Researcher: The target is a transcriptional regulator from Pseudomonadota: MRHQTIDEVATVSFLKRLFGGGGGGAAKQAAAVEYKGFSIRPDPFPSGNQFQTAGVIEKEIGGEPKVHRFIRADRHGTREDAENFAIEKGKQIIDEQGDRLFG

The starting binder is a nanobody, numbered sequentially rather than by an antibody scheme: QVQLVESGGGLVQAGGSLRLSCAASGRITSNYSMGWFRQAQGKEREFVATIRWSTGRTYYTNSVKGRFTISRDDATNTVYLQMNSLKPEDTAIYYCAAARLTYDGGYAPESVFDYWGQGTQVTVSS

In silico complex, binder last:
């Protein structure tokens, strides 16, 4: 039985469009967590019937918004578990690199 | 700003080899990941391979494992894709991409990459 990679890619792309746009819609998005002056926003995405860990680390430096993304291979059974894991890993990345994330 | 320029595409017989190059005009620093995506006629662009700049660690989509090798040359700010045992299914436009990204495997959506090259055509004849 062959897995349809196109359907998985299209699903992820569609969800990114729905959640990636700004606006006044009622779209659910995980709250950012503040940590050592950084903002960590969990951003897991569907991968098969699970959620792959991912997130966005942000900080304003010198009046400029700076962004660093991370994607991990681990997957979780619920979006909430993947979100919690993304926050933990975001904190770890910040502890290891600090502002060098943006250099 | 980072600008990416691919080269090395062309026509090659099935079973043959080709090496793609992607030169970055901006400074690629330790917090970047670079990679290759490809887009066949009428299909969505798909992930091929990535490399974490700081460690040289590599990741591949399953269909190219054992055939393709991604590598980097820090001195020339260039990433390479060595493609061996080419198949007609590898025919596509190949794009180089880069982002401030810590990538540890799994699926890599194209939407997380900030910088893209113009693409280079690879055509594998049967």
């Amino acid at each position: 039985m062959r897995h349809q990679t196109i359907d998985e890619v299209a699903t992820v792309s569609f969800l990114k469009r729905l959640f990636g746009g700004g606006g006044g819609g009622a779209a659910k998005q995980a709250a950012a967590v503040e940590y050592k002056g950084f903002s960590i926003r969990p951003d897991p995405f569907p991968s098969g019937n699970q959620f792959q860990t991912a997130g966005v680390i942000e900080k304003e430096i010198g009046g400029e918004p700076k962004v660093h993304r991370f994607i991990r291979a681990d997957r979780h059974g619920t979006r909430e578990d993947a979100e919690n894991f993304a926050i933990e890993k975001g904190k770890q990345i910040i502890d290891e690199q600090g502002d060098r994330l943006f250099g | 700003q980072v600008q990416l320029v691919e080269s090395g595409g062309g026509l090659v017989q099935a079973g043959g080899s080709l090496r793609l190059s992607c030169a970055a005009s901006g400074r690629i620093t330790s917090n970047y990941s670079m990679g290759w995506f490809r887009q066949a006629q009428g299909k969505e662009r798909e992930f091929v391979a990535t490399i974490r700049w700081s460690t040289g660690r590599t990741y591949y989509t399953n269909s190219v494992k054992g055939r393709f090798t991604i590598s980097r040359d820090d001195a020339t700010n260039t990433v390479y894709l060595q493609m061996n045992s080419l198949k007609p299914e590898d025919t596509a436009i190949y794009y180089c991409a880069a982002a401030r990204l810590t990538y540890d495997g799994g699926y890599a959506p194209e939407s997380v990459f900030d910088y893209w090259g113009q693409g280079t055509q690879v055509t594998v004849s049967s």

Where does it sit?

Modeller: Its CDR3 loop pairs backbone to backbone with a target strand at Arg69 and Ile71, and reaches target Phe45 and Gln52. CDR1 meets the target's C-terminal end. All structures and binding effects here are computed predictions, not measurements.

Researcher: Binder Ala99 has no steady contact, Thr102 hydrogen-bonds to target His68 and rests on Phe70, and binder Val112 lies against target Arg69 and Ile71. Does binding rise after p.Ala99Gly + p.Thr102Phe + p.Val112Tyr?

Modeller: Yes, predicted binding rises, making this the current lead. Binder Phe102 keeps the strand pairing and meets target His68, Ile93, Gln97 and Leu101. Tyr112 adds target Ala54 and a hydrogen bond to Asp43, while binder Asp114 gains a salt bridge to target Arg69. Gly99 makes no steady contact. Broader coverage may help, but no replacement is isolated.

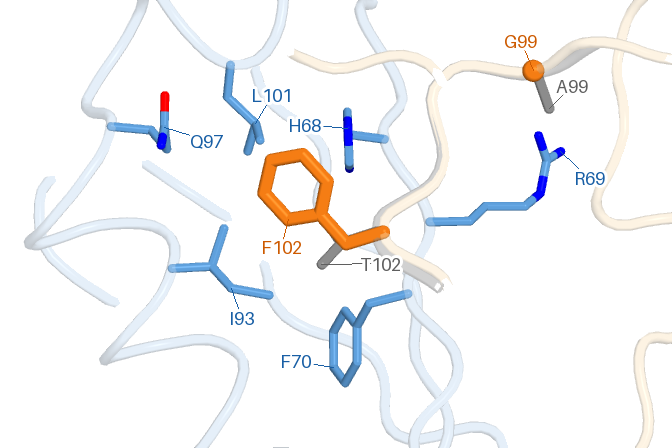
The p.Thr102Phe + p.Ala99Gly replacements near target His68 and Phe70, with old side chains gray, new ones orange and target residues blue. The close-ups each come from a single predicted structure, whose polar contacts are dashed; the text follows the consensus of the predictions, so the two can differ.

Researcher: Binder Tyr107 contacts target Phe45 and Gln52. Would changing it and both new rings, with p.Phe102Asp + p.Tyr107Gly + p.Tyr112Phe, compromise the hold?

Modeller: Yes, severely, by prediction. No reliable pose emerges, so new contacts are unknown. Losing two aromatic rings plausibly removes too much packing.

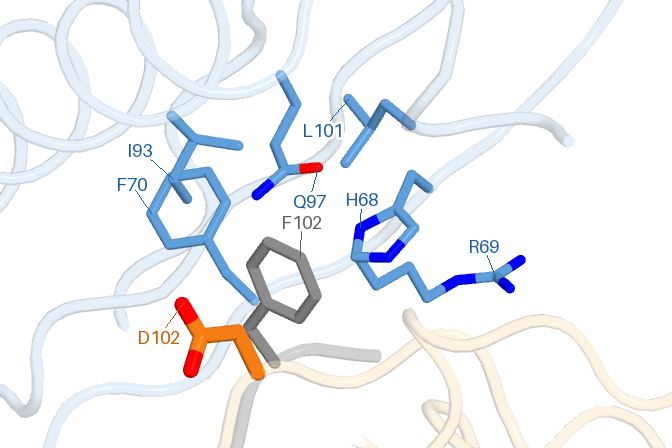
The p.Phe102Asp replacement, overlaid on the earlier pose near target His68 and Ile93.

Researcher: Binder Arg100 hydrogen-bonds to the backbone of target Arg69, Phe102 and Gly103, while Ala108 grazes target Ile71. Should p.Arg100Val + p.Ala108Val keep, gain or lose binding?

Modeller: It is expected to lose heavily, with no dependable placement. Valine cannot supply arginine's side-chain bonds to the target's tail, which may be why.

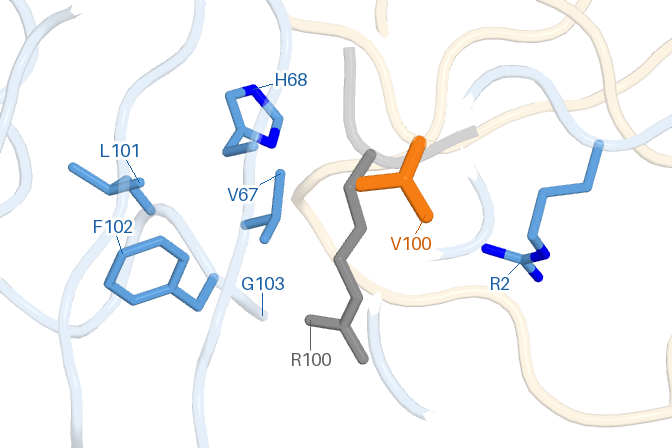
The p.Arg100Val replacement near target His68, Phe102 and Gly103.

Researcher: Binder Phe102 touches target Ile93 and Gln97, and Asp114 pairs with target Arg69. Where does p.Phe102Thr + p.Asp114Thr land relative to the current lead?

Modeller: Above it in predicted binding, so both replacements carry forward. Thr102 regains target Phe70 and its hydrogen bonds to His68, while Thr114 only brushes target Arg69. A small, polar, strand-favoring residue may suit position 102, though either change could be responsible.

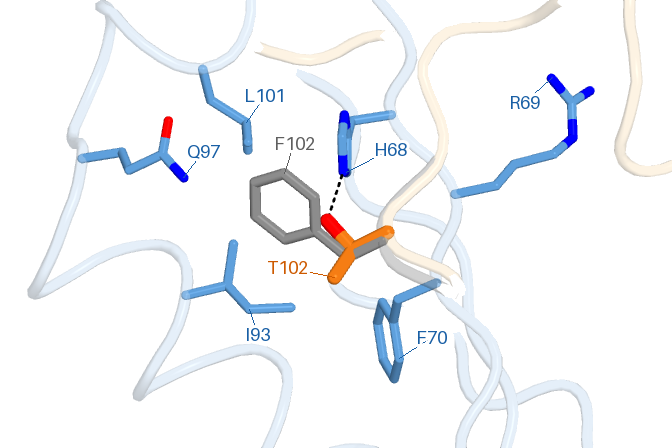
The p.Phe102Thr replacement near target His68, Arg69 and Phe70.

Researcher: Say we introduce p.Thr102Phe + p.Ala108Trp, changing the partner of target His68 and a light contact with target Ile71. Gain, loss or no real change?

Modeller: A large predicted loss, with no trustworthy pose. An earlier lead accommodates phenylalanine at 102, so suspicion falls on the bulky tryptophan or the combination.

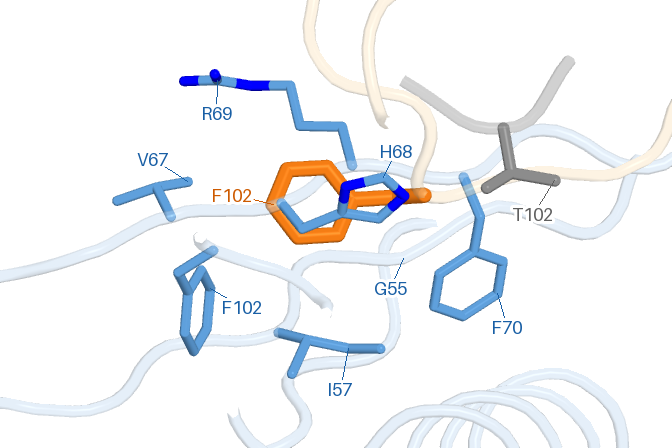
The p.Thr102Phe replacement, overlaid on the earlier pose near target His68 and Phe70.

Researcher: Binder Arg100 holds the target's tail, Tyr103 leans on target Ile71, and Ala108 skims it. Claim: p.Arg100Tyr + p.Tyr103Leu + p.Ala108Val binds better than the current lead. Agree or disagree?

Modeller: Disagree; modelled binding is far worse and the placement uncertain. Arginine's reach and charge may matter, but both candidates lacking it also carry Val108.

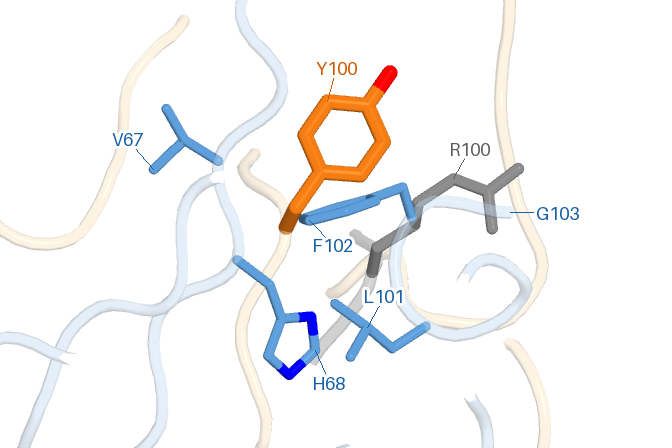
The p.Arg100Tyr replacement near target Phe102 and Gly103.

Researcher: Binder Asn31 bonds to the backbone of target Arg100 and Leu101, Thr102 to target His68, and Tyr112 to target Asp43. Does binding rise after p.Asn31Leu + p.Thr102Glu + p.Tyr112Asp?

Modeller: No, predicted binding falls sharply, leaving no credible pose. Leucine lacks side-chain hydrogen bonding, and an aspartate near target Asp43 could be repelled.

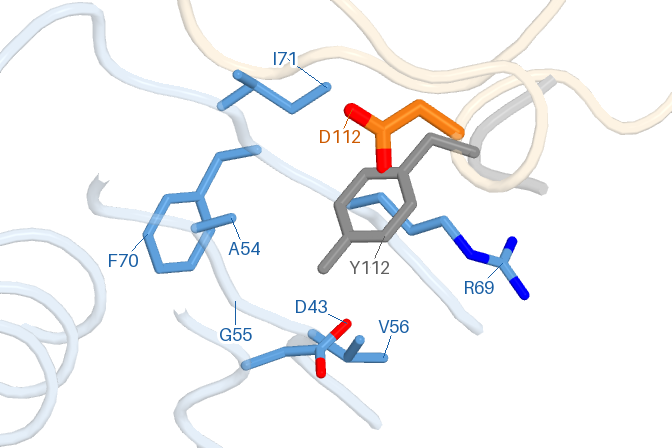
The p.Tyr112Asp replacement, overlaid on the earlier pose near target Asp43 and Arg69.

Researcher: Binder Gly106 just reaches target Gln52 and Ala73, while Tyr112 covers target Ala54, Arg69 and Ile71. Would p.Gly106Leu + p.Tyr112Leu compromise the hold?

Modeller: Yes, the computed hold is much weaker, and the contacts are unresolved. Leucine cannot bond to target Asp43, and replacing glycine may strain the loop.

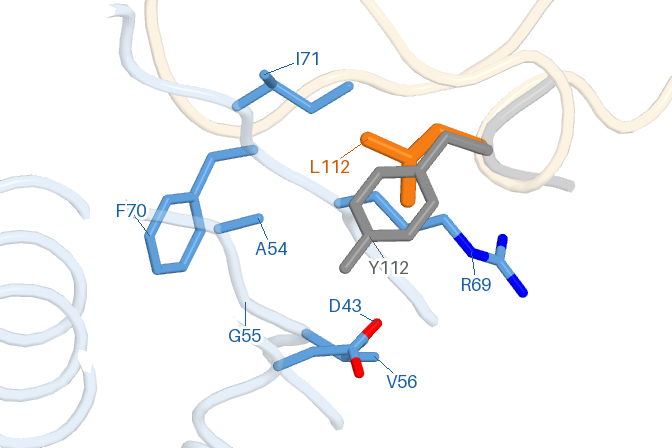
The p.Tyr112Leu replacement, overlaid on the earlier pose near target Asp43 and Ala54.

Researcher: Binder Tyr107 rests on target Phe45, and Tyr112 bonds to target Asp43. Should p.Tyr107Gly + p.Tyr112Leu keep, gain or lose binding?

Modeller: It is predicted to lose a great deal, with no settled arrangement. Removing both rings probably leaves the target's sheet poorly covered.

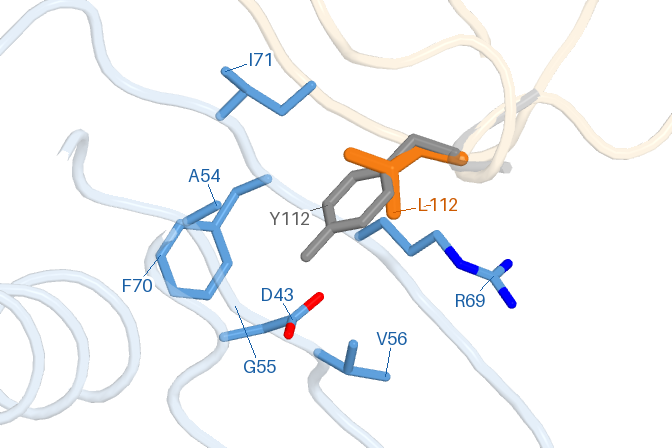
The p.Tyr112Leu replacement, overlaid on the earlier pose near target Arg69 and Ile71.

Researcher: Binder Gly106 brushes target Gln52, and Pro109 sits against target Phe45. Where does p.Gly106Lys + p.Pro109Ile land?

Modeller: Far below the current lead in the predictions, without a reliable pose. Glycine permits unusual backbone angles and proline restricts them, so exchanging both could reshape the loop.

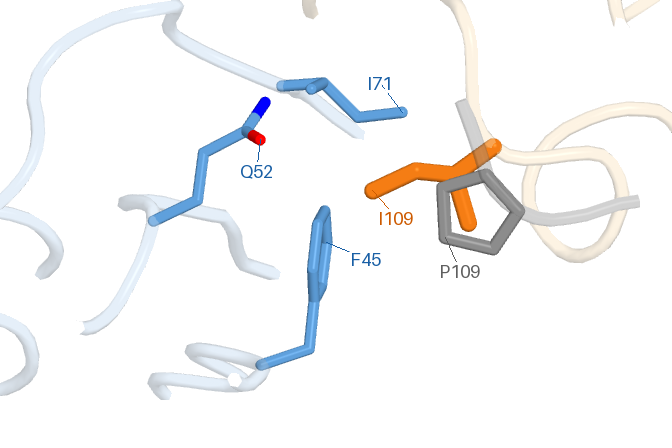
The p.Pro109Ile replacement, overlaid on the earlier pose near target Phe45.

Researcher: Say we introduce p.Ala108Leu + p.Tyr112Phe, where the alanine grazes target Ile71 and the tyrosine bonds to target Asp43. Gain, loss or no real change?

Modeller: A large computed loss. Leu108 still only grazes, and Phe112 keeps the ring's packing but loses the bond to target Asp43. Binder Gly105 gains a backbone bond to target Ala73, while binder Thr29, Asn31 and Arg100 lose bonds to the target's tail. The missing hydroxyl is a plausible cause, though the leucine could contribute.

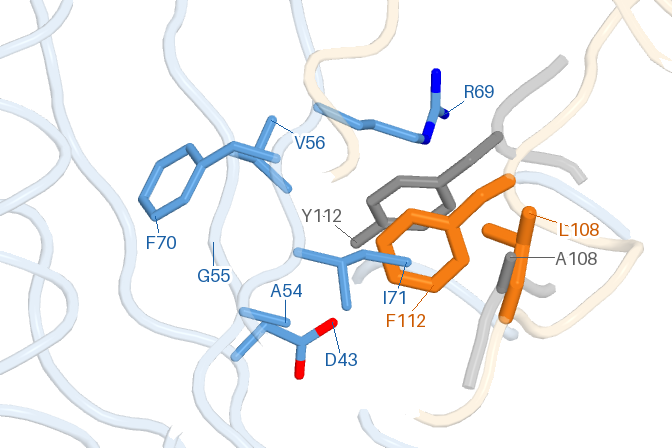
The p.Tyr112Phe + p.Ala108Leu replacements near target Asp43 and Ile71.

Researcher: Binder Thr29 touches and hydrogen-bonds to target Gly103, and Ala108 skims target Ile71. Claim: p.Thr29Asn + p.Ala108Leu binds better. Agree or disagree?

Modeller: Agree, it is predicted to bind better and becomes the current lead. Asn29 keeps the hydrogen bond, Leu108 remains peripheral, and binder Leu101 loses packing against target Phe70 and Ile71. These contacts do not explain the gain. However, Leu108 being tolerated points toward the lost hydroxyl in the previous candidate.

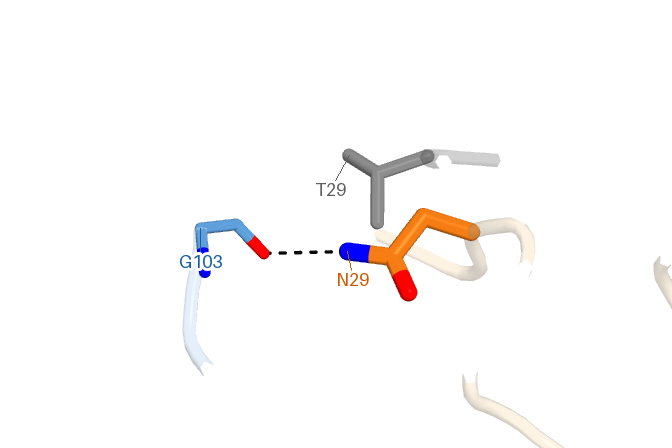
The p.Thr29Asn replacement near target Gly103.

Researcher: Binder Gly105 and Tyr107 bond through their backbones to target Gln52, which Gly106 brushes. Does binding rise after p.Gly105Tyr + p.Gly106Asn + p.Tyr107Val?

Modeller: No, it drops steeply in the prediction, with no convincing placement. The turn may need its glycines, and valine offers target Phe45 less surface.

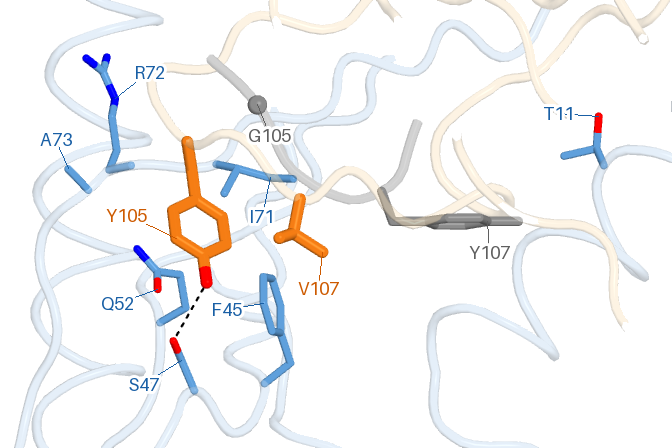
The p.Gly105Tyr + p.Tyr107Val replacements near target Phe45 and Gln52.

Researcher: Binder Tyr103 lies on target Ile71, and Ser111 scarcely meets target Arg69. Would p.Tyr103Gly + p.Ser111Arg compromise the hold?

Modeller: Yes, a far weaker hold is expected, and the pose is uncertain. Glycine may loosen the paired strand and uncover target Ile71, while the added arginine could repel target Arg69.

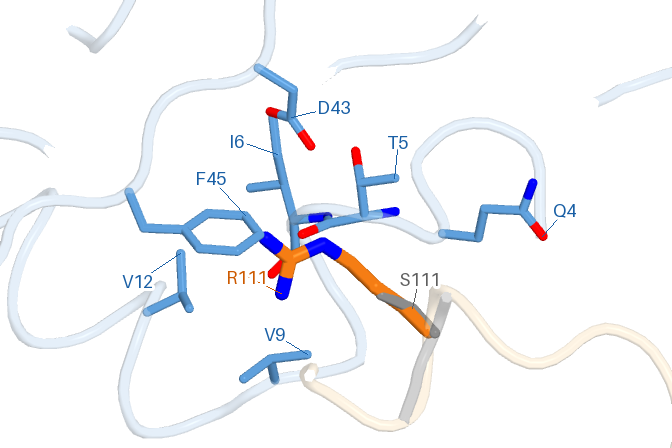
The p.Ser111Arg replacement, overlaid on the earlier pose near target Val9, Asp43 and Phe45.

Researcher: Binder Gly106 and Ser111 only skim target Gln52 and Arg69, respectively. Should p.Gly106Glu + p.Ser111Gly keep, gain or lose binding?

Modeller: It is predicted to lose badly, with no dependable pose. Such faint contacts do not explain that; altered loop shape might.

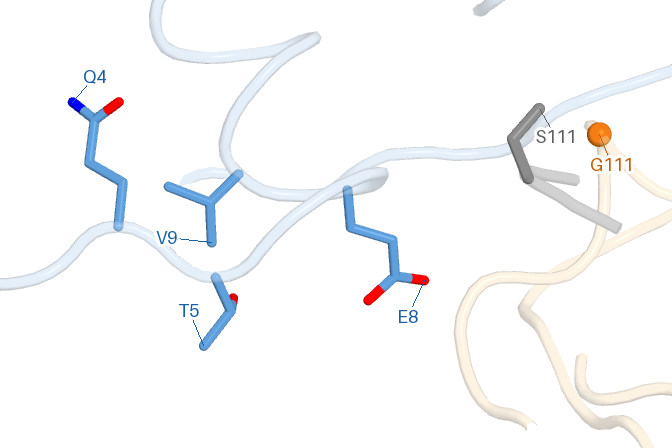
The p.Ser111Gly replacement near target Gln4, Thr5, Glu8 and Val9.

Researcher: Binder Tyr103 contacts target Ile71, Asp104 forms a salt bridge with target Arg72, and Gly106 grazes target Gln52. Where does p.Tyr103Phe + p.Asp104Glu + p.Gly106Lys land?

Modeller: Far below the current lead in modelled binding. Phe103 keeps its packing, and Lys106 finds no steady partner. Glu104 retains the strand pairing and touches target Arg72 and Ala73, but without the salt bridge. Binder Asn29 also loses its bond to target Gly103. The longer acid may fit poorly, or losing glycine may distort the turn.

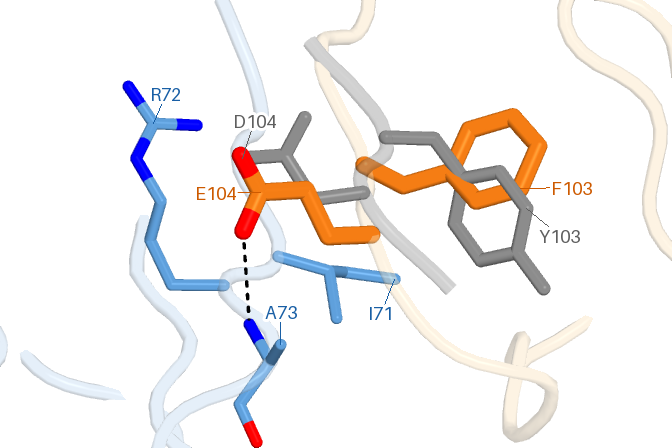
The p.Asp104Glu + p.Tyr103Phe replacements near target Ile71, Arg72 and Ala73.

Researcher: Binder Tyr107 and Tyr112 both touch target Phe45 in the current lead. Say we introduce p.Tyr107Arg + p.Tyr112Leu. Gain, loss or no real change?

Modeller: A large predicted loss, with contacts unresolved. Giving up aromatic packing and the bond to target Asp43 is again a likely reason.

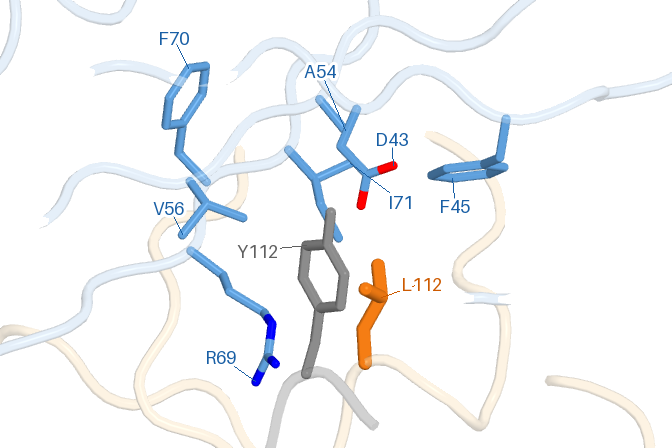
The p.Tyr112Leu replacement near target Asp43, Phe45 and Ile71.

Researcher: Binder Gly105 bonds to target Gln52, Gly106 brushes it, and Thr114 now hydrogen-bonds to target Arg69. Claim: p.Gly105Thr + p.Gly106Phe + p.Thr114Val binds better. Agree or disagree?

Modeller: Disagree; computed binding is far worse, with no trustworthy arrangement. Larger residues may crowd the turn, and valine lacks threonine's hydroxyl.

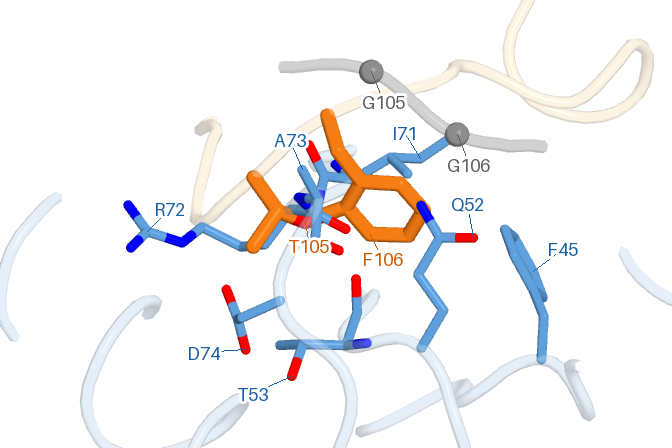
The p.Gly105Thr + p.Gly106Phe replacements, overlaid on the earlier pose near target Gln52 and Ala73.

Researcher: Binder Gly105 and Tyr107 both bond to target Gln52, with the ring against target Phe45. Does binding rise after p.Gly105Asn + p.Tyr107Thr?

Modeller: No, predicted binding falls a long way. Both bonds disappear: Asn105 merely skims target Gln52, Ile71 and Ala73, and Thr107 hardly reaches target Phe45. Binder Tyr112 also loses target Phe45, and binder Arg100 loses target His68, suggesting that the disturbance spreads along the loop.

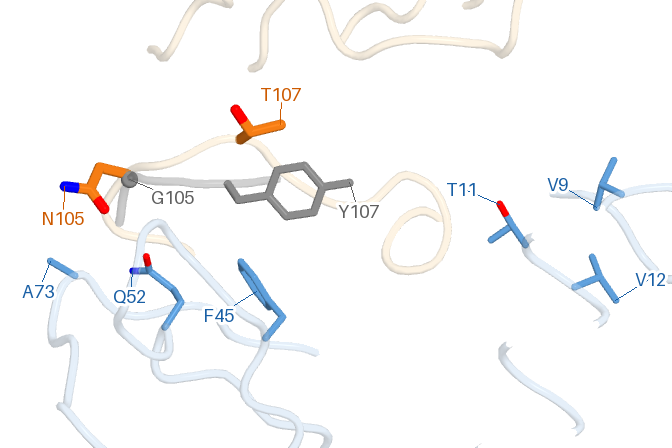
The p.Tyr107Thr + p.Gly105Asn replacements near target Phe45, Gln52 and Ala73.

Researcher: Which design is best overall?

Modeller: The one carrying p.Thr29Asn + p.Ala99Gly + p.Ala108Leu + p.Val112Tyr + p.Asp114Thr. Its predicted binding is far better than the starting design's, and its modelled interface is confident.

Its sequence is: QVQLVESGGGLVQAGGSLRLSCAASGRINSNYSMGWFRQAQGKEREFVATIRWSTGRTYYTNSVKGRFTISRDDATNTVYLQMNSLKPEDTAIYYCAAGRLTYDGGYLPESYFTYWGQGTQVTVSS

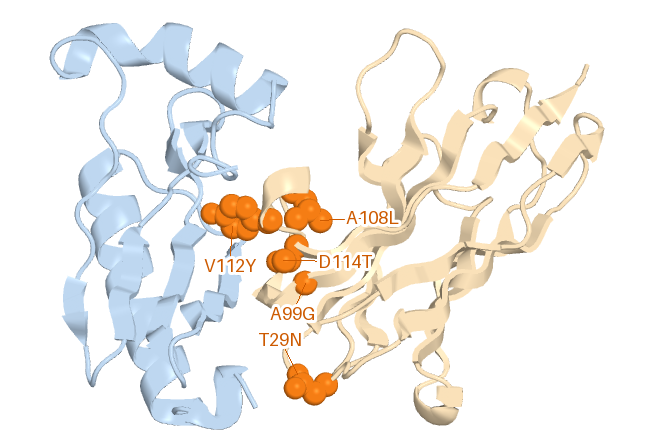
The final complex, with the target pale blue, the binder pale orange and side chains differing from the start as orange spheres.

Researcher: What does this target want from a binder?

Modeller: The predictions favor a CDR3 whose backbone at 100, 102 and 104 pairs with target Arg69 and Ile71. Along it, they favor a long, positive Arg100 for the target's tail, a small, polar Thr102 for target His68, an aromatic Tyr103 for target Ile71, and a short, acidic Asp104 for target Arg72. Binder Tyr107 and Pro109 cover target Phe45, while Tyr112 combines ring packing with a hydroxyl for target Asp43. Polar residues at binder 29 and 31 bond to the target's C-terminal backbone.

They disfavor replacing binder Gly105 or Gly106, stripping the aromatic rings, and losing binder Arg100 or the Tyr112 hydroxyl. Because every candidate combines replacements, each preference for a single position remains an inference.